# Nanobody design against a heavy metal transport protein

The starting design is a 118-residue nanobody with no reliably predicted position on its target, a heavy metal transport/detoxification protein from Alphaproteobacteria (possibly one domain of it). All structures and binding effects here are computed, and none has been tested experimentally.

Target sequence: MQFHIDTMTCFGCARSVTKAIQSVDPAAVVKADPENRKIEVETSAGRADIESVLADAGYPASREAA

Starting nanobody: EVQLVESGGGLVQAGGSLRLSCAASGSISSSSVNRWYRQAPGKQRELVASIYRSGSTEYVDSVKGRFTISRDNAENTLYLQMNSLKPEDTAVYYCWDLIVRGGIREYWGQGTQVTVSS

Computed backbone of the complex, before any changes:
């Protein structure tokens, strides 16, 4: 599943996003692309649960990439 | 600082029910995910149930339909209702709390023994 994260603008932000997701699912695979403010996540956790964790971390996901 | 206080463990006959409680005290209690884990003697610790901030729940197949995880957001208390208990449910049950706001932190309870006799 893919997410657009407007506030993830640098590698340090991408590490924080990855860490937050992996704290929920340690087996999750996260591919971060901060230049496009996008991540791809492979996880058994639900989309809504990942969105909630991202928001809690200060990196809320957009609903649409427009 | 967060302390997790577990209660409700003990000895119960097969087919019986038990409710575990886990209360956070003395700190910020804005949990993103809460879980119950268990570890039987000589085995690796396994996930039993998860509840997310959204209210979504997940269960390992072996307890599905028998166990119910729930969370009281106002009290920041986590519950595990265990019904139709079997001897193979005998384990130390651990409460787990993940807080992400303000930095990622995870906390473990000390564990409570659940013993199911036949």
């Amino acid at each position: 599943m893919q997410f657009h994260i407007d506030t993830m603008t640098c590698f340090g932000c991408a590490r924080s996003v990855t860490k937050a997701i992996q704290s929920v699912d340690p087996a999750a695979v996260v591919k971060a692309d901060p230049e496009n403010r996008k991540i791809e996540v492979e996880t058994s956790a639900g989309r809504a649960d990942i969105e909630s964790v991202l928001a809690d971390a200060g990196y809320p996901a957009s609903r649409e990439a427009a | 600082e967060v302390q997790l206080v577990e209660s409700g463990g003990g000895l119960v006959q097969a087919g019986g029910s038990l409710r575990l409680s886990c209360a956070a005290s003395g700190s910020i209690s804005s949990s993103s995910v809460n879980r119950w884990y268990r570890q039987a003697p000589g085995k690796q610790r396994e996930l039993v149930a998860s509840i997310y901030r959204s209210g979504s729940t997940e269960y390992v197949d072996s307890v599905k339909g028998r166990f119910t995880i729930s969370r009281d957001n106002a009290e920041n208390t986590l519950y595990l209702q265990m019904n139709s208990l079997k001897p193979e449910d005998t384990a130390v049950y651990y409460c787990w709390d993940l807080i992400v706001r303000g930095g990622i932190r995870e906390y473990w309870g000390q564990g409570t023994q659940v013993t199911v006799s036949s």

Numbering is sequential along each chain and follows no antibody scheme. CDR1, CDR2 and CDR3 are the nanobody's binding loops. Each trial changes the best design so far, called the parent, and is compared with it.

## Trial 1

Is the effect of changing CDR3 leucine 98 to phenylalanine positive, negative or null for affinity?

Result: Negative, by prediction. The side chain becomes larger and aromatic, but neither design docks reliably, so contacts cannot explain the loss. Leu98 stays.

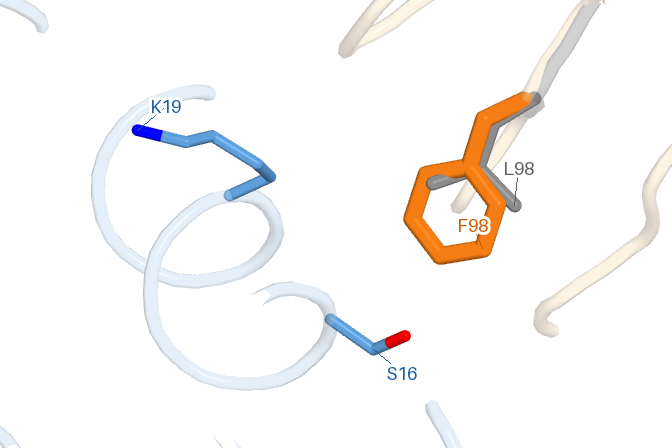
Leucine 98 to phenylalanine near target Ser16 and Lys19, with the parent overlaid on the new pose, the old side chain gray, the new one orange and target residues blue. Here and below, any dashes link polar atoms that lie close in one sampled model; some don't hold up in repeat predictions, and the text doesn't count them.

## Trial 2

Is it true that changing CDR2 arginine 53 to glycine and CDR3 valine 100 to alanine would leave binding unaffected?

Result: No, predicted binding drops. The pair removes a positive charge and some nonpolar surface, and the nanobody still has no settled position. Neither change can be blamed alone, and both are dropped.

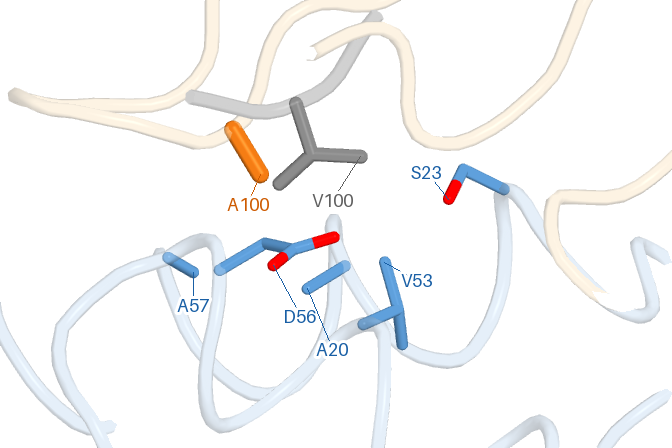
Valine 100 to alanine near target Ala20, Ser23, Val53, Asp56 and Ala57.

## Trial 3

Predict how changing CDR1 arginine 35 to leucine and CDR2 serine 54 to tyrosine affects complex formation.

Result: Complex formation is predicted to be disfavored. Both new side chains are more hydrophobic, but no dependable interface emerges to show why they fare worse. The parent stands.

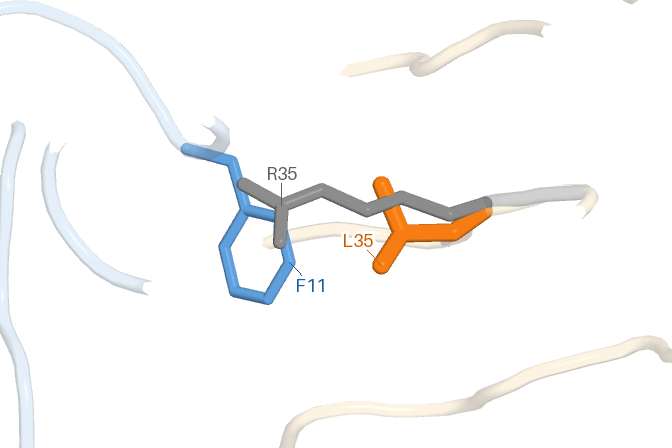
Arginine 35 to leucine near target Phe11, with the parent overlaid on the new pose.

## Trial 4

If serine 32 were changed to glutamine and arginine 35 to serine, both in CDR1, would binding suffer?

Result: Yes, binding is expected to suffer. One polar side chain lengthens while the other shortens and loses its charge. Docking remains uncertain, leaving the cause open, and neither change is kept.

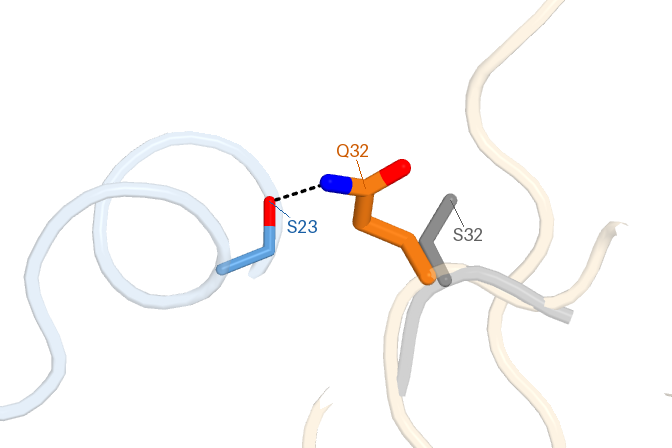
Serine 32 to glutamine near target Ser23, with the parent overlaid on the new pose.

## Trial 5

Make a call on changing CDR2 arginine 53 to tryptophan and CDR3 leucine 98 to serine: keep, cut or indifferent?

Result: Cut; modeled binding worsens. A charge gives way to a bulky ring and a nonpolar side chain to a small polar one, with no trustworthy contacts to interpret.

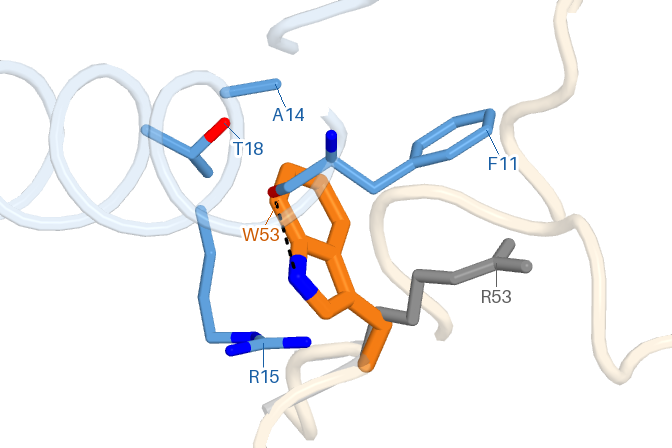
Arginine 53 to tryptophan near target Phe11, Ala14, Arg15 and Thr18, with the parent overlaid on the new pose.

## Trial 6

Is the effect of changing CDR1 serine 32 to histidine and CDR2 serine 56 to lysine positive, negative or null?

Result: Positive for predicted affinity. The nanobody now takes a defined position. Its His32 rests against Ser52, Val53 and Asp56 on a target helix and hydrogen-bonds to that aspartate. Its Lys56 hydrogen-bonds to the backbone of Ser44 in a target loop.

The longer side chains plausibly reach partners that serine cannot, though this trial cannot divide the credit. Both enter the new parent.

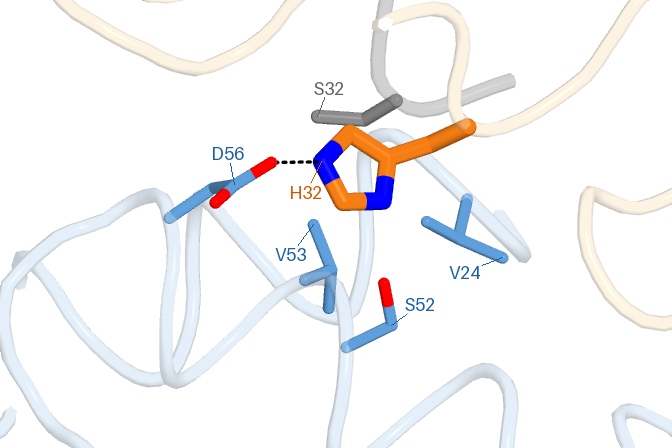
Serine 32 to histidine near target Val24, Ser52, Val53 and Asp56.

## Trial 7

Is it true that changing CDR1 arginine 35 to glutamine would leave binding unaffected?

Result: No, predicted binding drops sharply. The parent's Arg35 hydrogen-bonds to the backbone of target Val24, whereas the variant no longer docks reliably. Glutamine can donate hydrogen bonds too, so arginine's reach or charge probably matters. Arg35 stays.

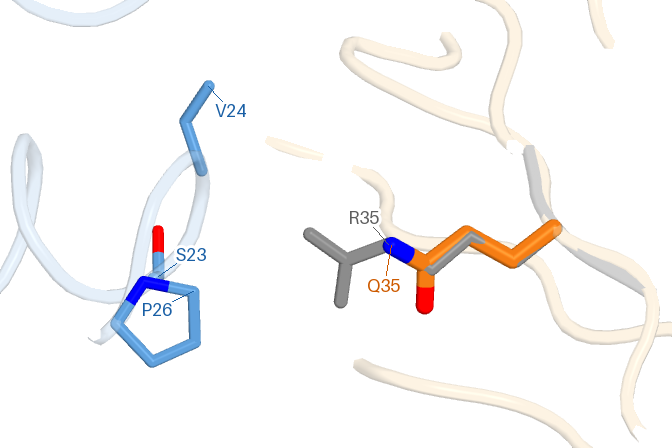
Arginine 35 to glutamine, overlaid on the parent's pose near target Ser23, Val24 and Pro26.

## Trial 8

Predict how changing CDR1 histidine 32 to threonine and CDR2 arginine 53 to histidine affects complex formation.

Result: Complex formation is predicted to be strongly disfavored. In the parent, His32 hydrogen-bonds to target Asp56, while Arg53 forms a salt bridge with it and hydrogen-bonds to target Ser52. The variant has no settled position. Shortening both partners of the aspartate may be the cause, but their effects cannot be separated. Both changes are dropped.

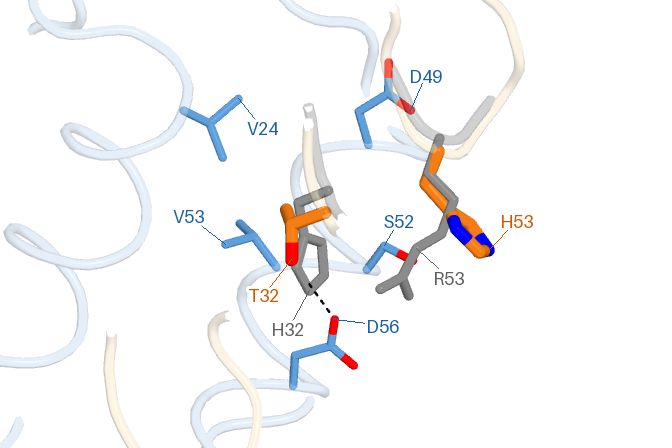
Histidine 32 to threonine and arginine 53 to histidine near target Asp49, Ser52, Val53 and Asp56.

## Trial 9

If CDR2 tyrosine 52 were changed to phenylalanine, would binding suffer?

Result: No, it is expected to hold steady. Tyrosine lies against target Val24, Ala45 and Asp49, and phenylalanine retains the Val24 and Asp49 contacts. The ring appears to matter more than its hydroxyl. With no clear gain, Tyr52 stays.

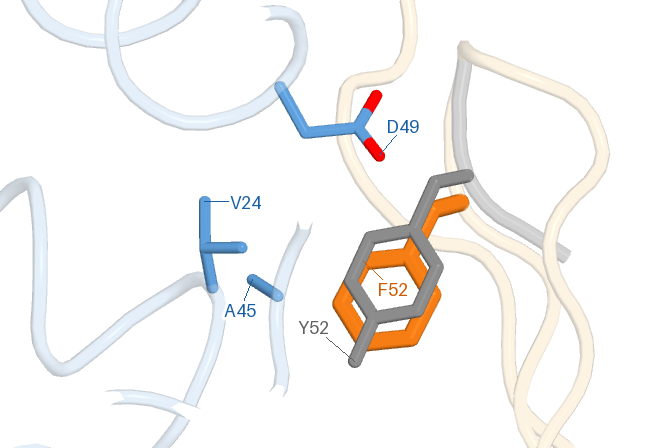
Tyrosine 52 to phenylalanine near target Val24, Ala45 and Asp49.

## Trial 10

Make a call on changing CDR1 histidine 32 to phenylalanine: keep, cut or indifferent?

Result: Cut; modeled binding worsens, and the docking becomes uncertain. Phenylalanine preserves a ring but cannot make histidine's hydrogen bond to target Asp56. This suggests that the position needs a polar group more than aromatic bulk.

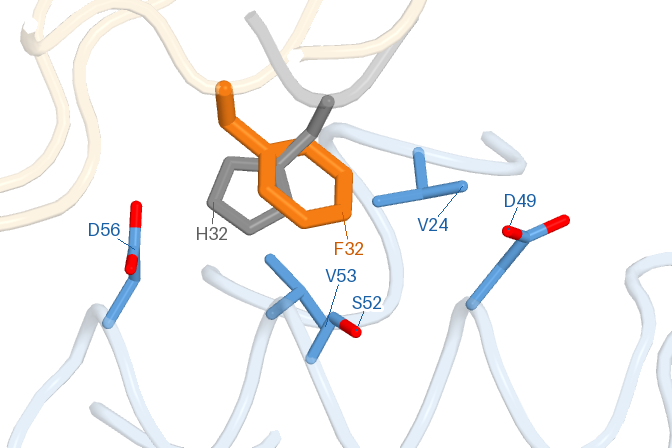
Histidine 32 to phenylalanine near target Ser52, Val53 and Asp56.

## Trial 11

Is the effect of changing CDR1 histidine 32 to asparagine positive, negative or null?

Result: Positive, with a large predicted gain. Asn32 keeps the hydrogen bond to target Asp56 and the contact with target Val53, but no longer lies against Ser52 or Asp56. The nanobody's Arg53 also loses its hydrogen bond to target Ser52, and its Val100 loses contact with target Val53.

These losses do not explain the gain, though a compact amide may suit the aspartate better than a ring does. Asn32 joins the parent.

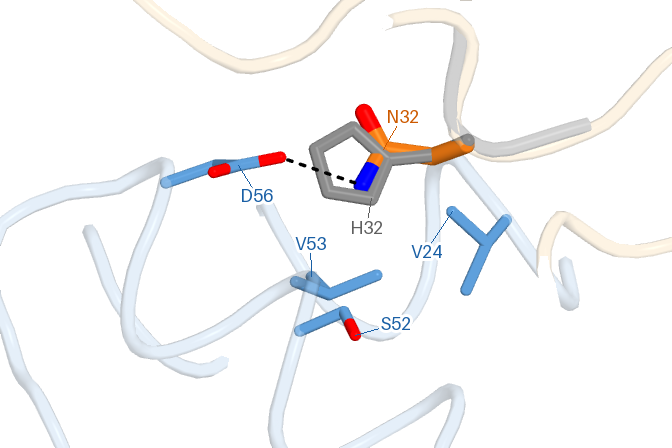
Histidine 32 to asparagine near target Val24, Ser52, Val53 and Asp56.

## Trial 12

Is it true that changing CDR2 lysine 56 to leucine would leave binding unaffected?

Result: No, predicted binding falls steeply. Leucine has no amino group to replace lysine's hydrogen bond to the backbone of target Ser44, and the nanobody loses its defined position. That bond likely helps anchor CDR2, so Lys56 stays.

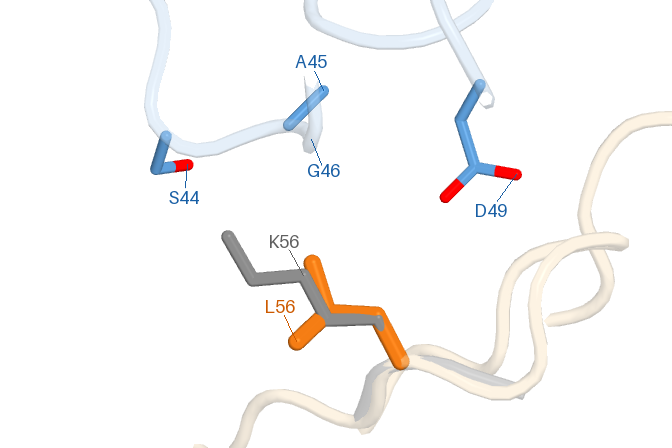
Lysine 56 to leucine, overlaid on the parent's pose near target Ser44, Ala45, Gly46 and Asp49.

## Trial 13

Predict how changing CDR3 isoleucine 104 to methionine affects complex formation.

Result: Complex formation is predicted to be disfavored. Isoleucine covers Lys19, Ala20 and Ser23 on a target helix, while methionine touches only Ser23. Contact with target Val53 also passes from the nanobody's Asn32 to its Val100. The branched side chain probably fits this helix better than the flexible one, and Ile104 stays.

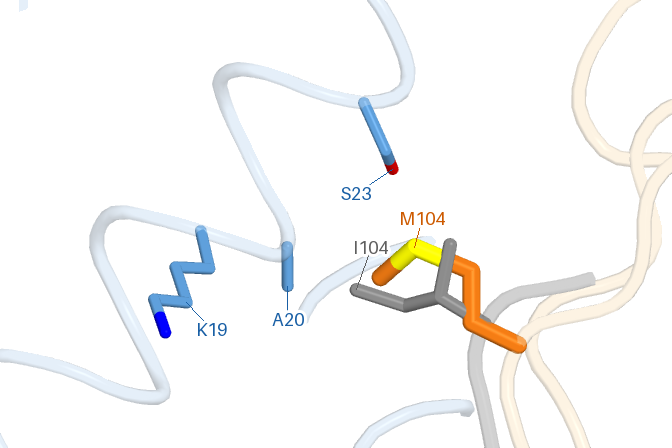
Isoleucine 104 to methionine near target Lys19, Ala20 and Ser23.

## Trial 14

With Asn32 now in the parent, would changing CDR2 tyrosine 52 to phenylalanine make binding suffer?

Result: No, it is again expected to hold steady. Here tyrosine meets target Ala45 and Asp49, and phenylalanine adds Val24 without a clear benefit. The hydroxyl still seems dispensable, but the parent keeps Tyr52.

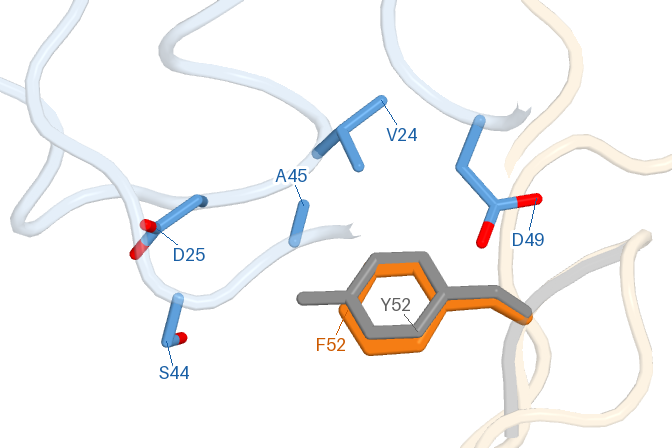
Tyrosine 52 to phenylalanine near target Val24, Asp25, Ser44, Ala45 and Asp49.

## Trial 15

Make a call on changing CDR1 valine 33 to isoleucine: keep, cut or indifferent?

Result: Keep; modeled binding improves. Both side chains sit against target Val24, so no new partner explains the gain. Isoleucine's extra carbon may fill the space beside that nonpolar residue more snugly. Ile33 joins the parent.

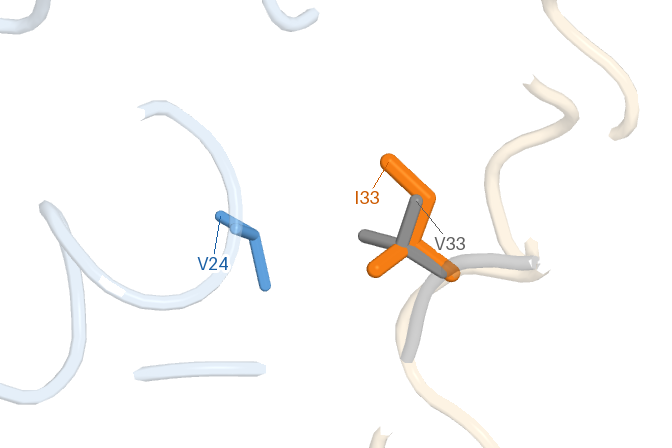
Valine 33 to isoleucine beside target Val24.

## Trial 16

Is the effect of changing CDR1 serine 29 to threonine positive, negative or null?

Result: Null, by prediction. Neither side chain makes lasting contact with the target, so the added methyl group presumably has little to act on. Ser29 stays.

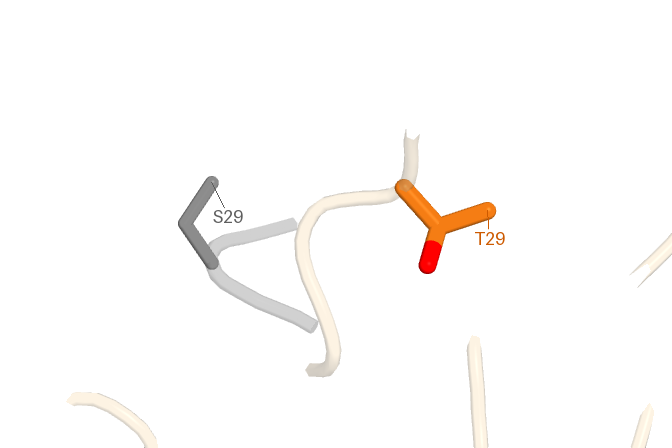
Serine 29 to threonine, with the parent overlaid on the new pose and no target residue close enough to draw.

## What this target wants from a binder

The best design comes from trial 15 and differs from the start at Asn32, Ile33 and Lys56. It is predicted to bind far better than the start, although its modeled interface is only moderately certain.

Final nanobody: EVQLVESGGGLVQAGGSLRLSCAASGSISSSNINRWYRQAPGKQRELVASIYRSGKTEYVDSVKGRFTISRDNAENTLYLQMNSLKPEDTAVYYCWDLIVRGGIREYWGQGTQVTVSS

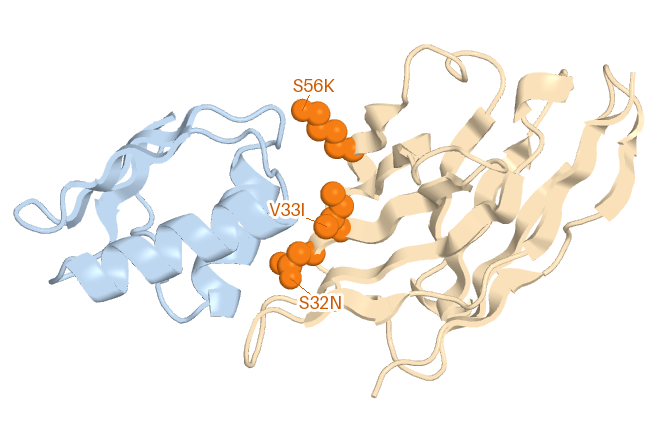
The final complex, with the target pale blue, the nanobody pale orange and the side chains that differ from the start as orange spheres.

The predictions favor a compact hydrogen-bond donor at nanobody position 32, facing target Asp56, with asparagine the best tried. They also favor long, basic side chains that reach the target backbone: Arg35 to target Val24, and Lys56 to target Ser44.

For nonpolar contact, they favor isoleucine at nanobody position 33 against target Val24, and at 104 against target Lys19, Ala20 and Ser23. Either tyrosine or phenylalanine serves at nanobody position 52.

Other modeled contacts are not tested singly in this pose. The nanobody's Arg53 and Arg101 form salt bridges with target Asp56, while its Ser54 and Glu58 hydrogen-bond to target Asp49 and Ser44, respectively. Its Leu98 touches target Ser23 and Val24, and its Val100 touches target Asp56 and Ala57.

In the nanobody, the predictions argue against phenylalanine at 32, glutamine at 35, leucine at 56, methionine at 104, and threonine at 32 combined with histidine at 53.